# Antibody Fv variants against a *Paenibacillus* thioredoxin family protein

Target, a thioredoxin family protein from *Paenibacillus*: MRLLKFYQENCAPCKSVDTFLKNNDVEFQDIHAFDQAHLSAAYAIGSVPTLILLNDDGNEVGRSIGFKPEEIKALVSQFLI

Starting Fv, with heavy (H:) and light (L:) chains each numbered sequentially: VH: QVQLVQSGAEVKKPGASVKVSCKASGYTFKQNVRHWVRQAPGQGLEWIGKINTRTGSTHFNQKFEDRATLTVDRSTSTVYMELSSLRSEDTAVYYCAKIDLFGLAYWGQGTTVTVSS VL: DIQMTQSPSSLSASVGDRVTITCRTSGNIYNDLAWYQQKPGKAPKLLIYNADELEDAVPSRFSGSGSGTDYTLTISSLQPEDFATYYCQHTWSELLTFGGGTKVEIK

Predicted starting complex, target first:
Amino acid sequence: MRLLKFYQENCAPCKSVDTFLKNNDVEFQDIHAFDQAHLSAAYAIGSVPTLILLNDDGNEVGRSIGFKPEEIKALVSQFLI
Amino acid sequence: QVQLVQSGAEVKKPGASVKVSCKASGYTFKQNVRHWVRQAPGQGLEWIGKINTRTGSTHFNQKFEDRATLTVDRSTSTVYMELSSLRSEDTAVYYCAKIDLFGLAYWGQGTTVTVSS
Amino acid sequence: DIQMTQSPSSLSASVGDRVTITCRTSGNIYNDLAWYQQKPGKAPKLLIYNADELEDAVPSRFSGSGSGTDYTLTISSLQPEDFATYYCQHTWSELLTFGGGTKVEIK
Repeated sequence: MRLLKFYQENCAPCKSVDTFLKNNDVEFQDIHAFDQAHLSAAYAIGSVPTLILLNDDGNEVGRSIGFKPEEIKALVSQFLI
Repeated sequence: QVQLVQSGAEVKKPGASVKVSCKASGYTFKQNVRHWVRQAPGQGLEWIGKINTRTGSTHFNQKFEDRATLTVDRSTSTVYMELSSLRSEDTAVYYCAKIDLFGLAYWGQGTTVTVSS
Repeated sequence: DIQMTQSPSSLSASVGDRVTITCRTSGNIYNDLAWYQQKPGKAPKLLIYNADELEDAVPSRFSGSGSGTDYTLTISSLQPEDFATYYCQHTWSELLTFGGGTKVEIK
């Protein structure tokens, strides 16, 4: 599985998600939502931050939008097991 | 099962350096970070820092930033913590530890470092 | 950085007593808090993560509660093997921070 984090600059909740993941030693791929607009379109990203969990085939199996600690914990628990 | 095995006890003089190893074995999760924590006699737990074993990236408690060095040997799954310019107050048990999900679930057995003149 | 205050620093209790240990933080840590048990000469053992989630093989007499800045570890009926030092810990700032510890001693 892979964890994607869609972000942009000057985004306080993006920083909160980043800090939470890093402080819990969770690895993820940063995707700049504007600079990589083709990925934002492919995953239908409407706002940042958005976390996308992909299976080994590259298919989305979950997402979390915004800074929602309990939702993020549930999502990353699937990723880490 | 994940195991963290540390090198043996060290006795050092003030001003010396110590290098403690932490070897991981068994099944590992996607959290690729090793933490270091110490405990002076009769005292609480003190976080020293961490290293990402995949990338080599490090972060330190500011108290140790000038004296602590973390390195990794990926071929042996071994992390090294070096503390330089030792003082008597560096006498402690040094632990390596690893997060599983949201807590430090795996701990090494500890390495006693004694600094005495 | 977020400061952590653990209380009490020590307590004396009898087998069968209900024991309560608290951690207070200077800012919201969003339940990203763990509790550890440590016996003399041993490494700490994870008891609880995410404020209230019991680690595998931890007896159900241990429970965690709290939110925001106030968190509690409770031992509902103290057993002889529970005499130890307990630590809280959070990772919300860029630093991994432990509380000062609570020594639980036999009365």

All structures and outcomes here are computational predictions, untested by experiment.

## H:K30V/H:N32L

Predicted affinity falls sharply with H:K30V/H:N32L, two changes in CDR-H1. In the parent, H:K30 rests against target residues F79 and L80, and H:N32 hydrogen-bonds to E27 (target residues carry no prefix). Leucine cannot make that bond, and valine has less reach than lysine. The mutant has no reliable pose, so either loss may be responsible.

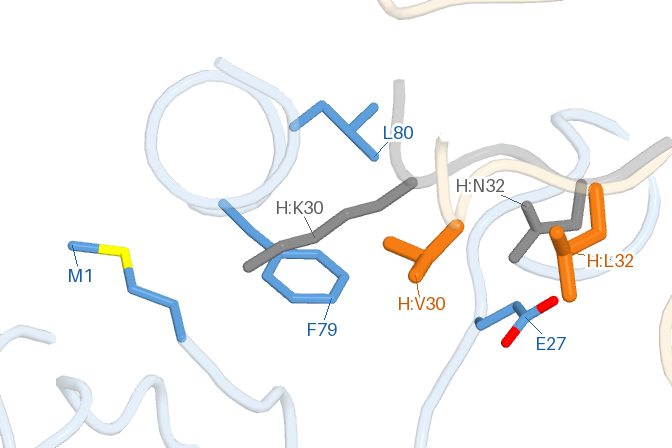
H:K30V/H:N32L overlaid on the parent's pose near E27, F79 and L80, with old side chains gray, new ones orange and target residues blue. Only one of the repeated predictions is pictured each time, with dashes for its possible hydrogen bonds; the discussion ignores those that don't recur across predictions.

## H:N32H/H:F102W

The mutant H:N32H/H:F102W is predicted to bind more weakly. The parent's H:F102, in CDR-H3, sits among the helical residues F20, N24, K73 and V76. Tryptophan may be too bulky there, or histidine may disturb the bond from H:N32 to E27. The binding mode is too uncertain to tell.

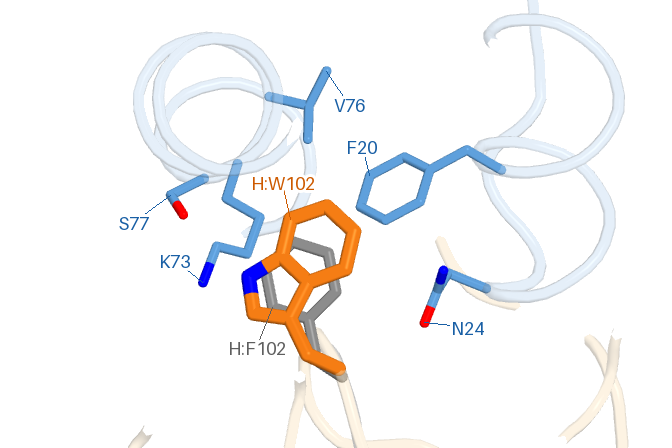
H:F102W with F20, N24, K73 and V76.

## H:F29S/L:L96A

With H:F29S/L:L96A, the modelled interaction gets much weaker. Neither original residue touches the target consistently, and the mutant cannot be placed with confidence, so contacts offer no explanation. Hydrophobic side chains at these positions often support antibody loops, and shrinking them may loosen CDR-H1 or CDR-L3.

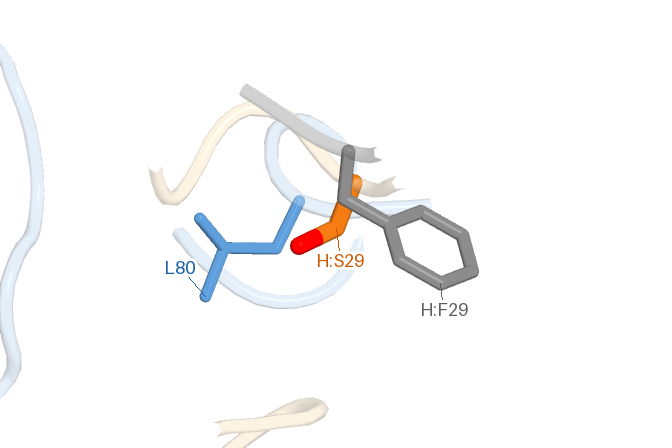
H:F29S with L80.

## H:L101M/L:D32G

H:L101M/L:D32G comes out far behind in the prediction. In the parent, H:L101 lies against S77 and L80, while L:D32 in CDR-L1 hydrogen-bonds to N24. Methionine preserves hydrophobic character, but glycine removes the bonding side chain and adds flexibility. That makes glycine the likelier cause, although no dependable pose confirms it.

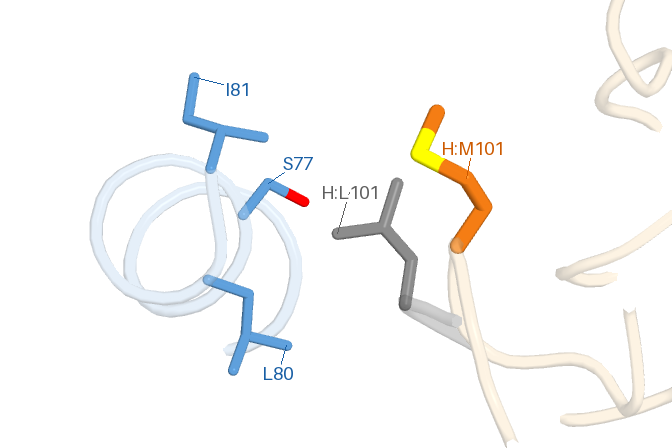
H:L101M overlaid on the parent's pose beside S77, L80 and I81.

## H:Q31V/H:L101N/L:E94Q

The triple mutant H:Q31V/H:L101N/L:E94Q is markedly inferior by the score. The parent's H:Q31 bonds to the N24 backbone and contacts D25 and L80, whereas L:E94 only grazes N23. Valine forfeits the bond, and asparagine makes H:101 polar where it faced the hydrophobic L80. Both are plausible costs, but the mutant's placement is unresolved.

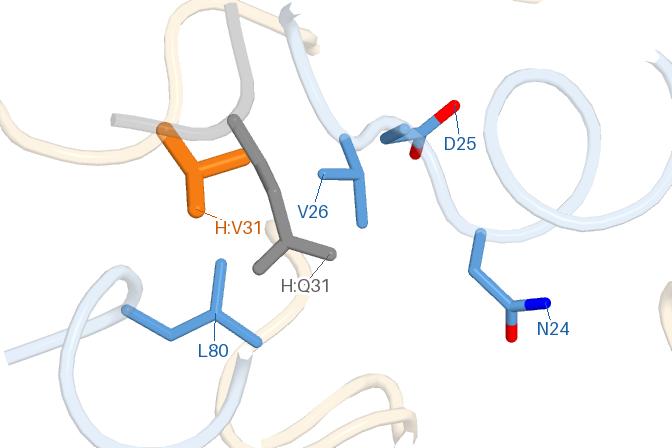
H:Q31V with N24, D25 and L80.

## L:N50Y/L:T91S

Predicted affinity rises sharply for L:N50Y/L:T91S, which becomes the parent. In CDR-L2, asparagine touched only K73, while tyrosine also reaches F20, probably burying more nonpolar surface. In CDR-L3, serine keeps threonine's contacts with N23 and adds a hydrogen bond to its backbone.

Elsewhere, L:E53 forms a salt bridge with K73 and H:K30 bonds to the backbones of E27 and F79, while the L:Y30 backbone loses its bond to K73. Either change could contribute to the gain.

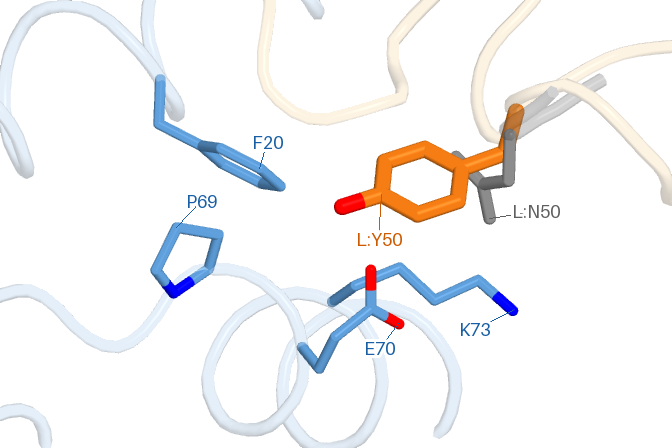
L:N50Y with F20, P69, E70 and K73.

## H:I99R/H:D100E/L:L95E

H:I99R/H:D100E/L:L95E is predicted to bind more tightly, and all three changes are carried forward. In CDR-H3, isoleucine simply lay against N24. Arginine keeps that contact, bonds to the N23 backbone and forms a salt bridge with D25, so its length and charge appear to suit this polar stretch.

H:100 and L:95 make no lasting target contact before or after, though indirect effects remain possible. The gain comes despite the loss of H:K30's backbone bond to E27, H:N32's packing on E27 and the added bond from L:S91 to N23.

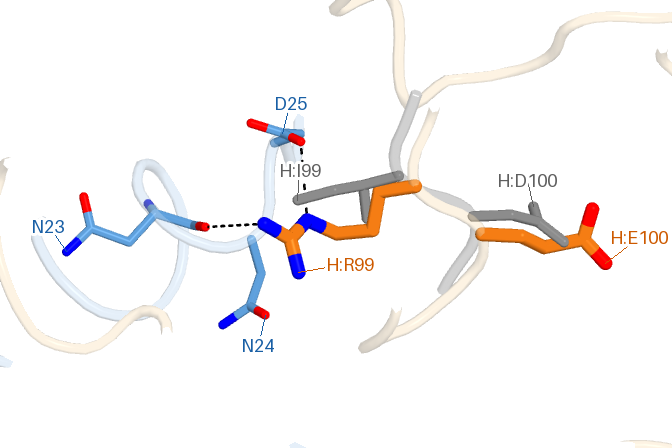
H:I99R/H:D100E with N23, N24 and D25.

## H:R54I/H:F102L

The modelled interaction gets weaker with H:R54I/H:F102L. Isoleucine removes the CDR-H2 salt bridge to E27 and finds no replacement contact. Leucine still touches F20, N24 and K73 but misses V76, suggesting that it fills the site less completely than phenylalanine. New contacts from H:R99 to N24, L:Y50 to E70 and L:E53 to K73 do not make up the difference.

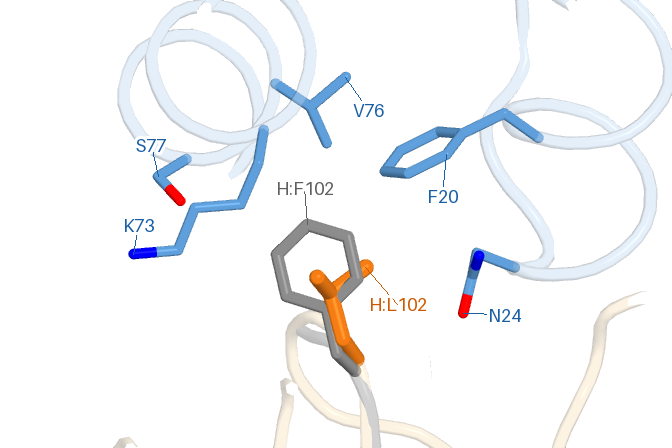
H:F102L with F20, N24, K73 and V76.

## H:N32S/L:Y50N

Combining H:N32S with the reversion L:Y50N lowers predicted affinity greatly. Serine hydrogen-bonds to E27, which H:N32 by now only brushes. Asparagine at L:50, however, keeps K73 and loses F20, and the salt bridge from L:E53 to K73 disappears. This mirrors the earlier gain and points to the tyrosine, though the accompanying serine prevents a clean test.

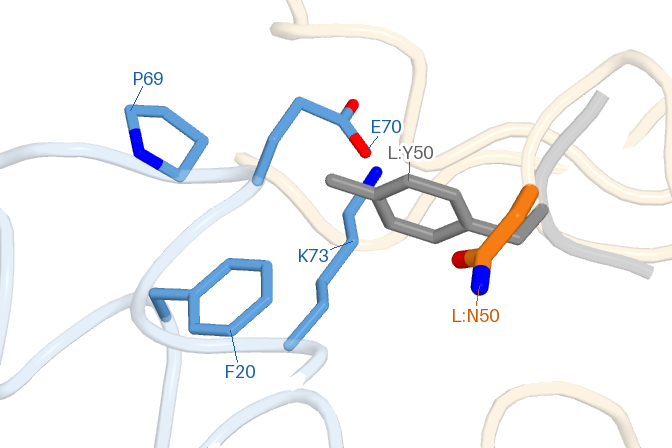
L:Y50N with F20, P69, E70 and K73.

## H:R54Y/L:D32N

H:R54Y/L:D32N comes out ahead in the prediction and becomes the parent. Tyrosine gives up the salt bridge to E27 without gaining a stable contact, so that bridge seems dispensable. L:N32 bonds to N24 as aspartate did, and a neutral amide may be cheaper to bury than a carboxylate. L:Y50 gains contact with E70, and the L:W92 backbone bonds to N23. The contacts do not reveal which change matters more.

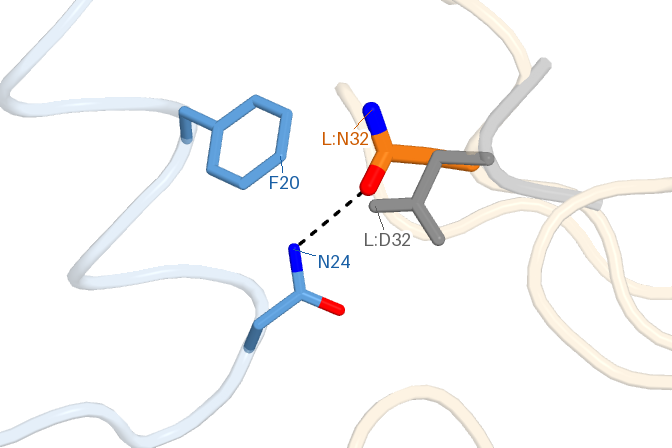
L:D32N with F20 and N24.

## H:H35N/L:N32I

By the score, H:H35N/L:N32I is inferior to the parent. Histidine in CDR-H1 hydrogen-bonded to D25, which the shorter asparagine scarcely reaches. Isoleucine exchanges the bond to N24 for packing against F20, and H:K50 loses its bond to the K22 backbone. The added hydrophobic contact apparently cannot repay these polar losses.

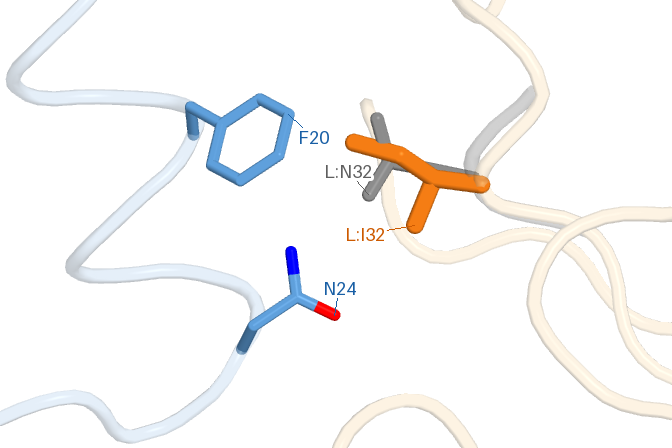
L:N32I with F20 and N24.

## H:Q31G/H:N32D

Predicted affinity falls with H:Q31G/H:N32D. Glycine loses glutamine's bond to the N24 backbone along with its contacts to D25 and L80. Aspartate drops the faint contact with E27 and may be repelled by that carboxylate. Neither new residue engages the target steadily, leaving this part of CDR-H1 with less to hold.

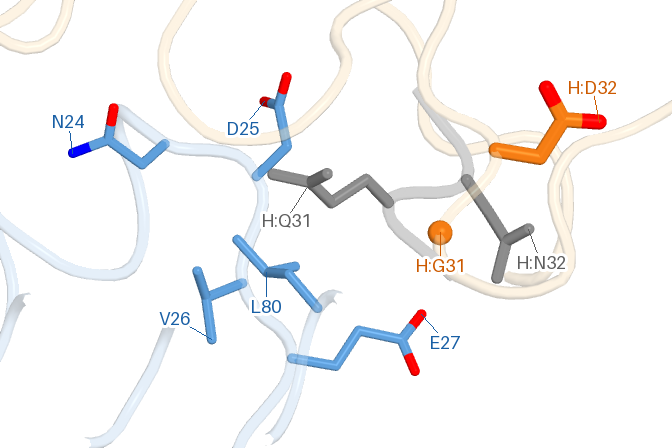
H:Q31G/H:N32D with N24, D25, E27 and L80.

## L:Y30R/L:S93G

The mutant L:Y30R/L:S93G is predicted to bind far more weakly. The parent's L:Y30 lies against F67 and P69, ring-shaped partners that probably suit tyrosine better than charged arginine. L:S93 bonds to N23 through its backbone, which glycine retains but may hold less firmly. No trustworthy pose distinguishes these explanations.

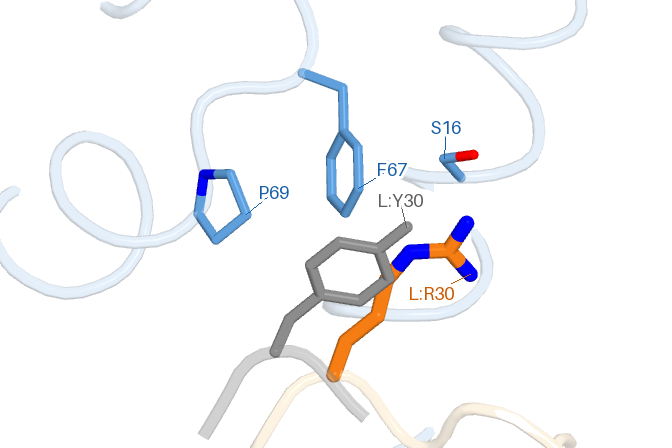
L:Y30R with S16, F67 and P69.

## H:R99H/L:Y50I

A large drop in predicted affinity follows H:R99H/L:Y50I. Histidine is shorter than arginine and mostly neutral, making it a poor substitute in the salt bridge with D25. Isoleucine lacks the ring and hydroxyl of L:Y50, which covers F20, E70 and K73 and now also hydrogen-bonds to E70. These costs are inferred from the parent, since the mutant's pose is uncertain.

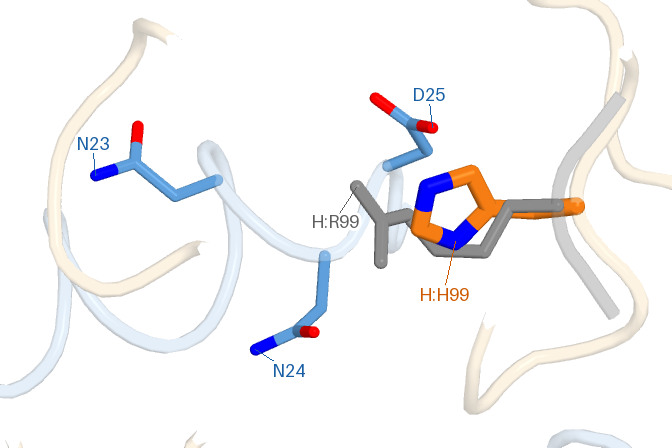
H:R99H overlaid on the parent's pose beside N23, N24 and D25.

## H:R99Q/L:S91T

H:R99Q/L:S91T leaves the modelled interaction much weaker, with no settled binding mode. Glutamine can donate hydrogen bonds but cannot pair charges with D25. Threonine at L:91 made the same backbone bond to N23 in the starting design, which shifts suspicion toward the lost arginine. Its extra methyl group could nevertheless fit poorly in the present parent.

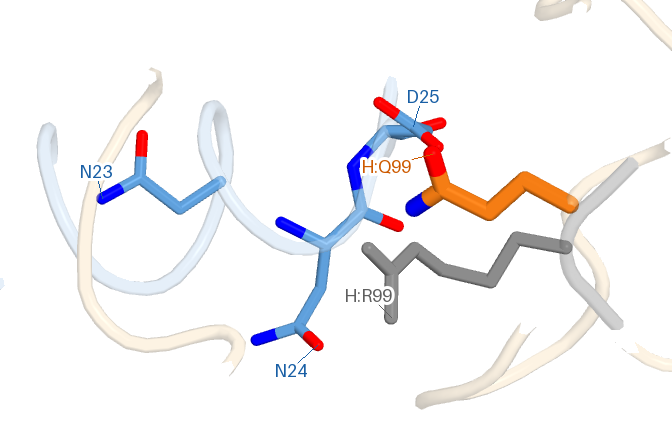
H:R99Q overlaid on the parent's pose beside N23, N24 and D25.

## H:R99T/H:F102L/L:S91N

In the prediction, H:R99T/H:F102L/L:S91N trails the parent by a wide margin. Threonine has neither arginine's reach nor its charge, and leucine previously fell short of V76. Asparagine adds bulk where the L:S91 backbone meets N23. With three interface positions altered and no credible pose, the cause cannot be assigned.

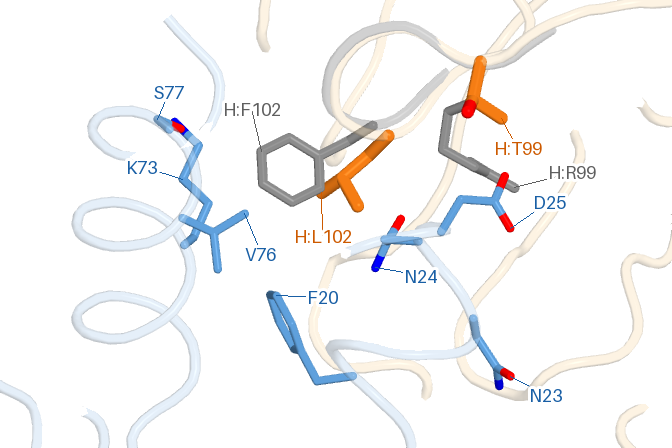
H:R99T/H:F102L overlaid on the parent's pose with F20, N23, N24, D25, K73 and V76.

## H:K50I/L:Y50L

Predicted binding weakens greatly with H:K50I/L:Y50L. The parent's H:K50, in CDR-H2, forms a salt bridge with D25 and bonds to the K22 backbone, and isoleucine can do neither. Leucine at L:50 offers no flat ring for F20 or hydroxyl for E70. The mutant is not reliably positioned, but both changes plausibly remove useful chemistry.

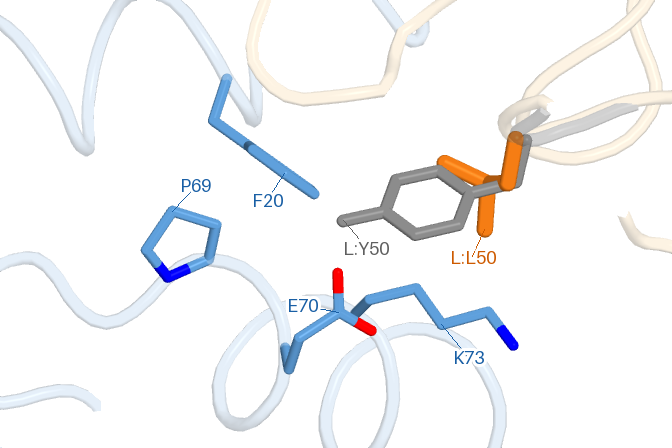
L:Y50L overlaid on the parent's pose with F20, E70 and K73.

## H:H35F/H:F102L

H:H35F/H:F102L is strongly inferior by the score, and its pose is ill defined. Phenylalanine keeps a ring at H:35 but cannot hydrogen-bond to D25, and might bury that carboxylate with one partner missing. The earlier H:F102L mutant paired with H:R54I kept its pose and lost less, suggesting that H:H35F adds a cost, although the backgrounds differ.

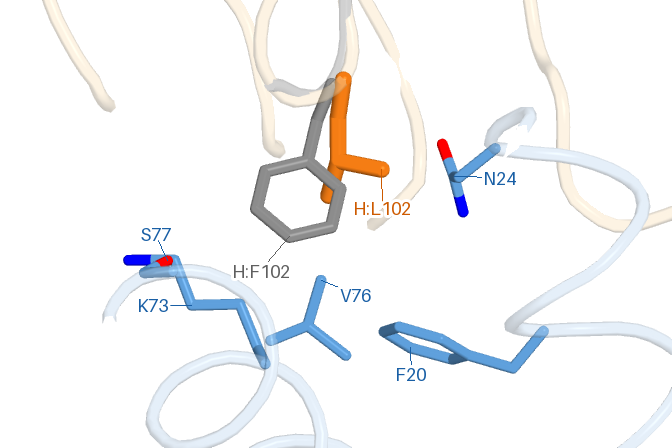
H:F102L overlaid on the parent's pose with F20, N24, K73 and V76.

## The resulting design

The best design overall carries H:R54Y/H:I99R/H:D100E and L:D32N/L:N50Y/L:T91S/L:L95E. It is predicted to bind far more tightly than the starting Fv, with a confidently modelled interface.

Its sequences are: VH: QVQLVQSGAEVKKPGASVKVSCKASGYTFKQNVRHWVRQAPGQGLEWIGKINTYTGSTHFNQKFEDRATLTVDRSTSTVYMELSSLRSEDTAVYYCAKRELFGLAYWGQGTTVTVSS VL: DIQMTQSPSSLSASVGDRVTITCRTSGNIYNNLAWYQQKPGKAPKLLIYYADELEDAVPSRFSGSGSGTDYTLTISSLQPEDFATYYCQHSWSEELTFGGGTKVEIK

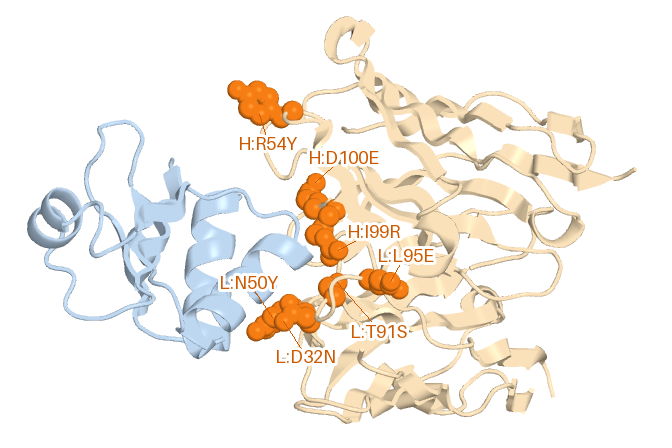
The whole final complex, with the target pale blue, the Fv pale orange and side chains that differ from the start as orange spheres.

## What the target wants

The predictions favor polar partners for the stretch from K22 to D25, where a helix gives way to a loop. D25 takes positive charges from H:K50 and H:R99 and a hydrogen bond from H:H35. N24 pairs with the amides of L:N32 and H:Q31, the latter through the target's backbone. N23 binds the main chain of L:S91, L:W92 and L:S93, so the shape of CDR-L3 probably matters as much as its side chains.

Beside this stretch, the predictions favor aromatic rings. H:F102, L:Y50 and L:W92 surround F20, with H:F102 extending to V76, and L:Y30 covers F67 and P69. The hydroxyl of L:Y50 and the amide of L:N31 serve E70, while the acidic L:E53 pairs with K73. H:L101 and the long side chains of H:K30 and H:Q31 cover L80. E27 retains a hydrogen bond from H:N52 and does not appear to need a salt bridge.

The modelled results argue against removing charges or hydrogen-bond donors around D25, replacing the aromatic rings, departing from phenylalanine's size at H:102, introducing glycine at contact positions, or shrinking likely loop supports such as H:F29 and L:L96. Because every mutant combines changes, these preferences are inferences, best supported where they recur, as at H:99, H:102 and L:50.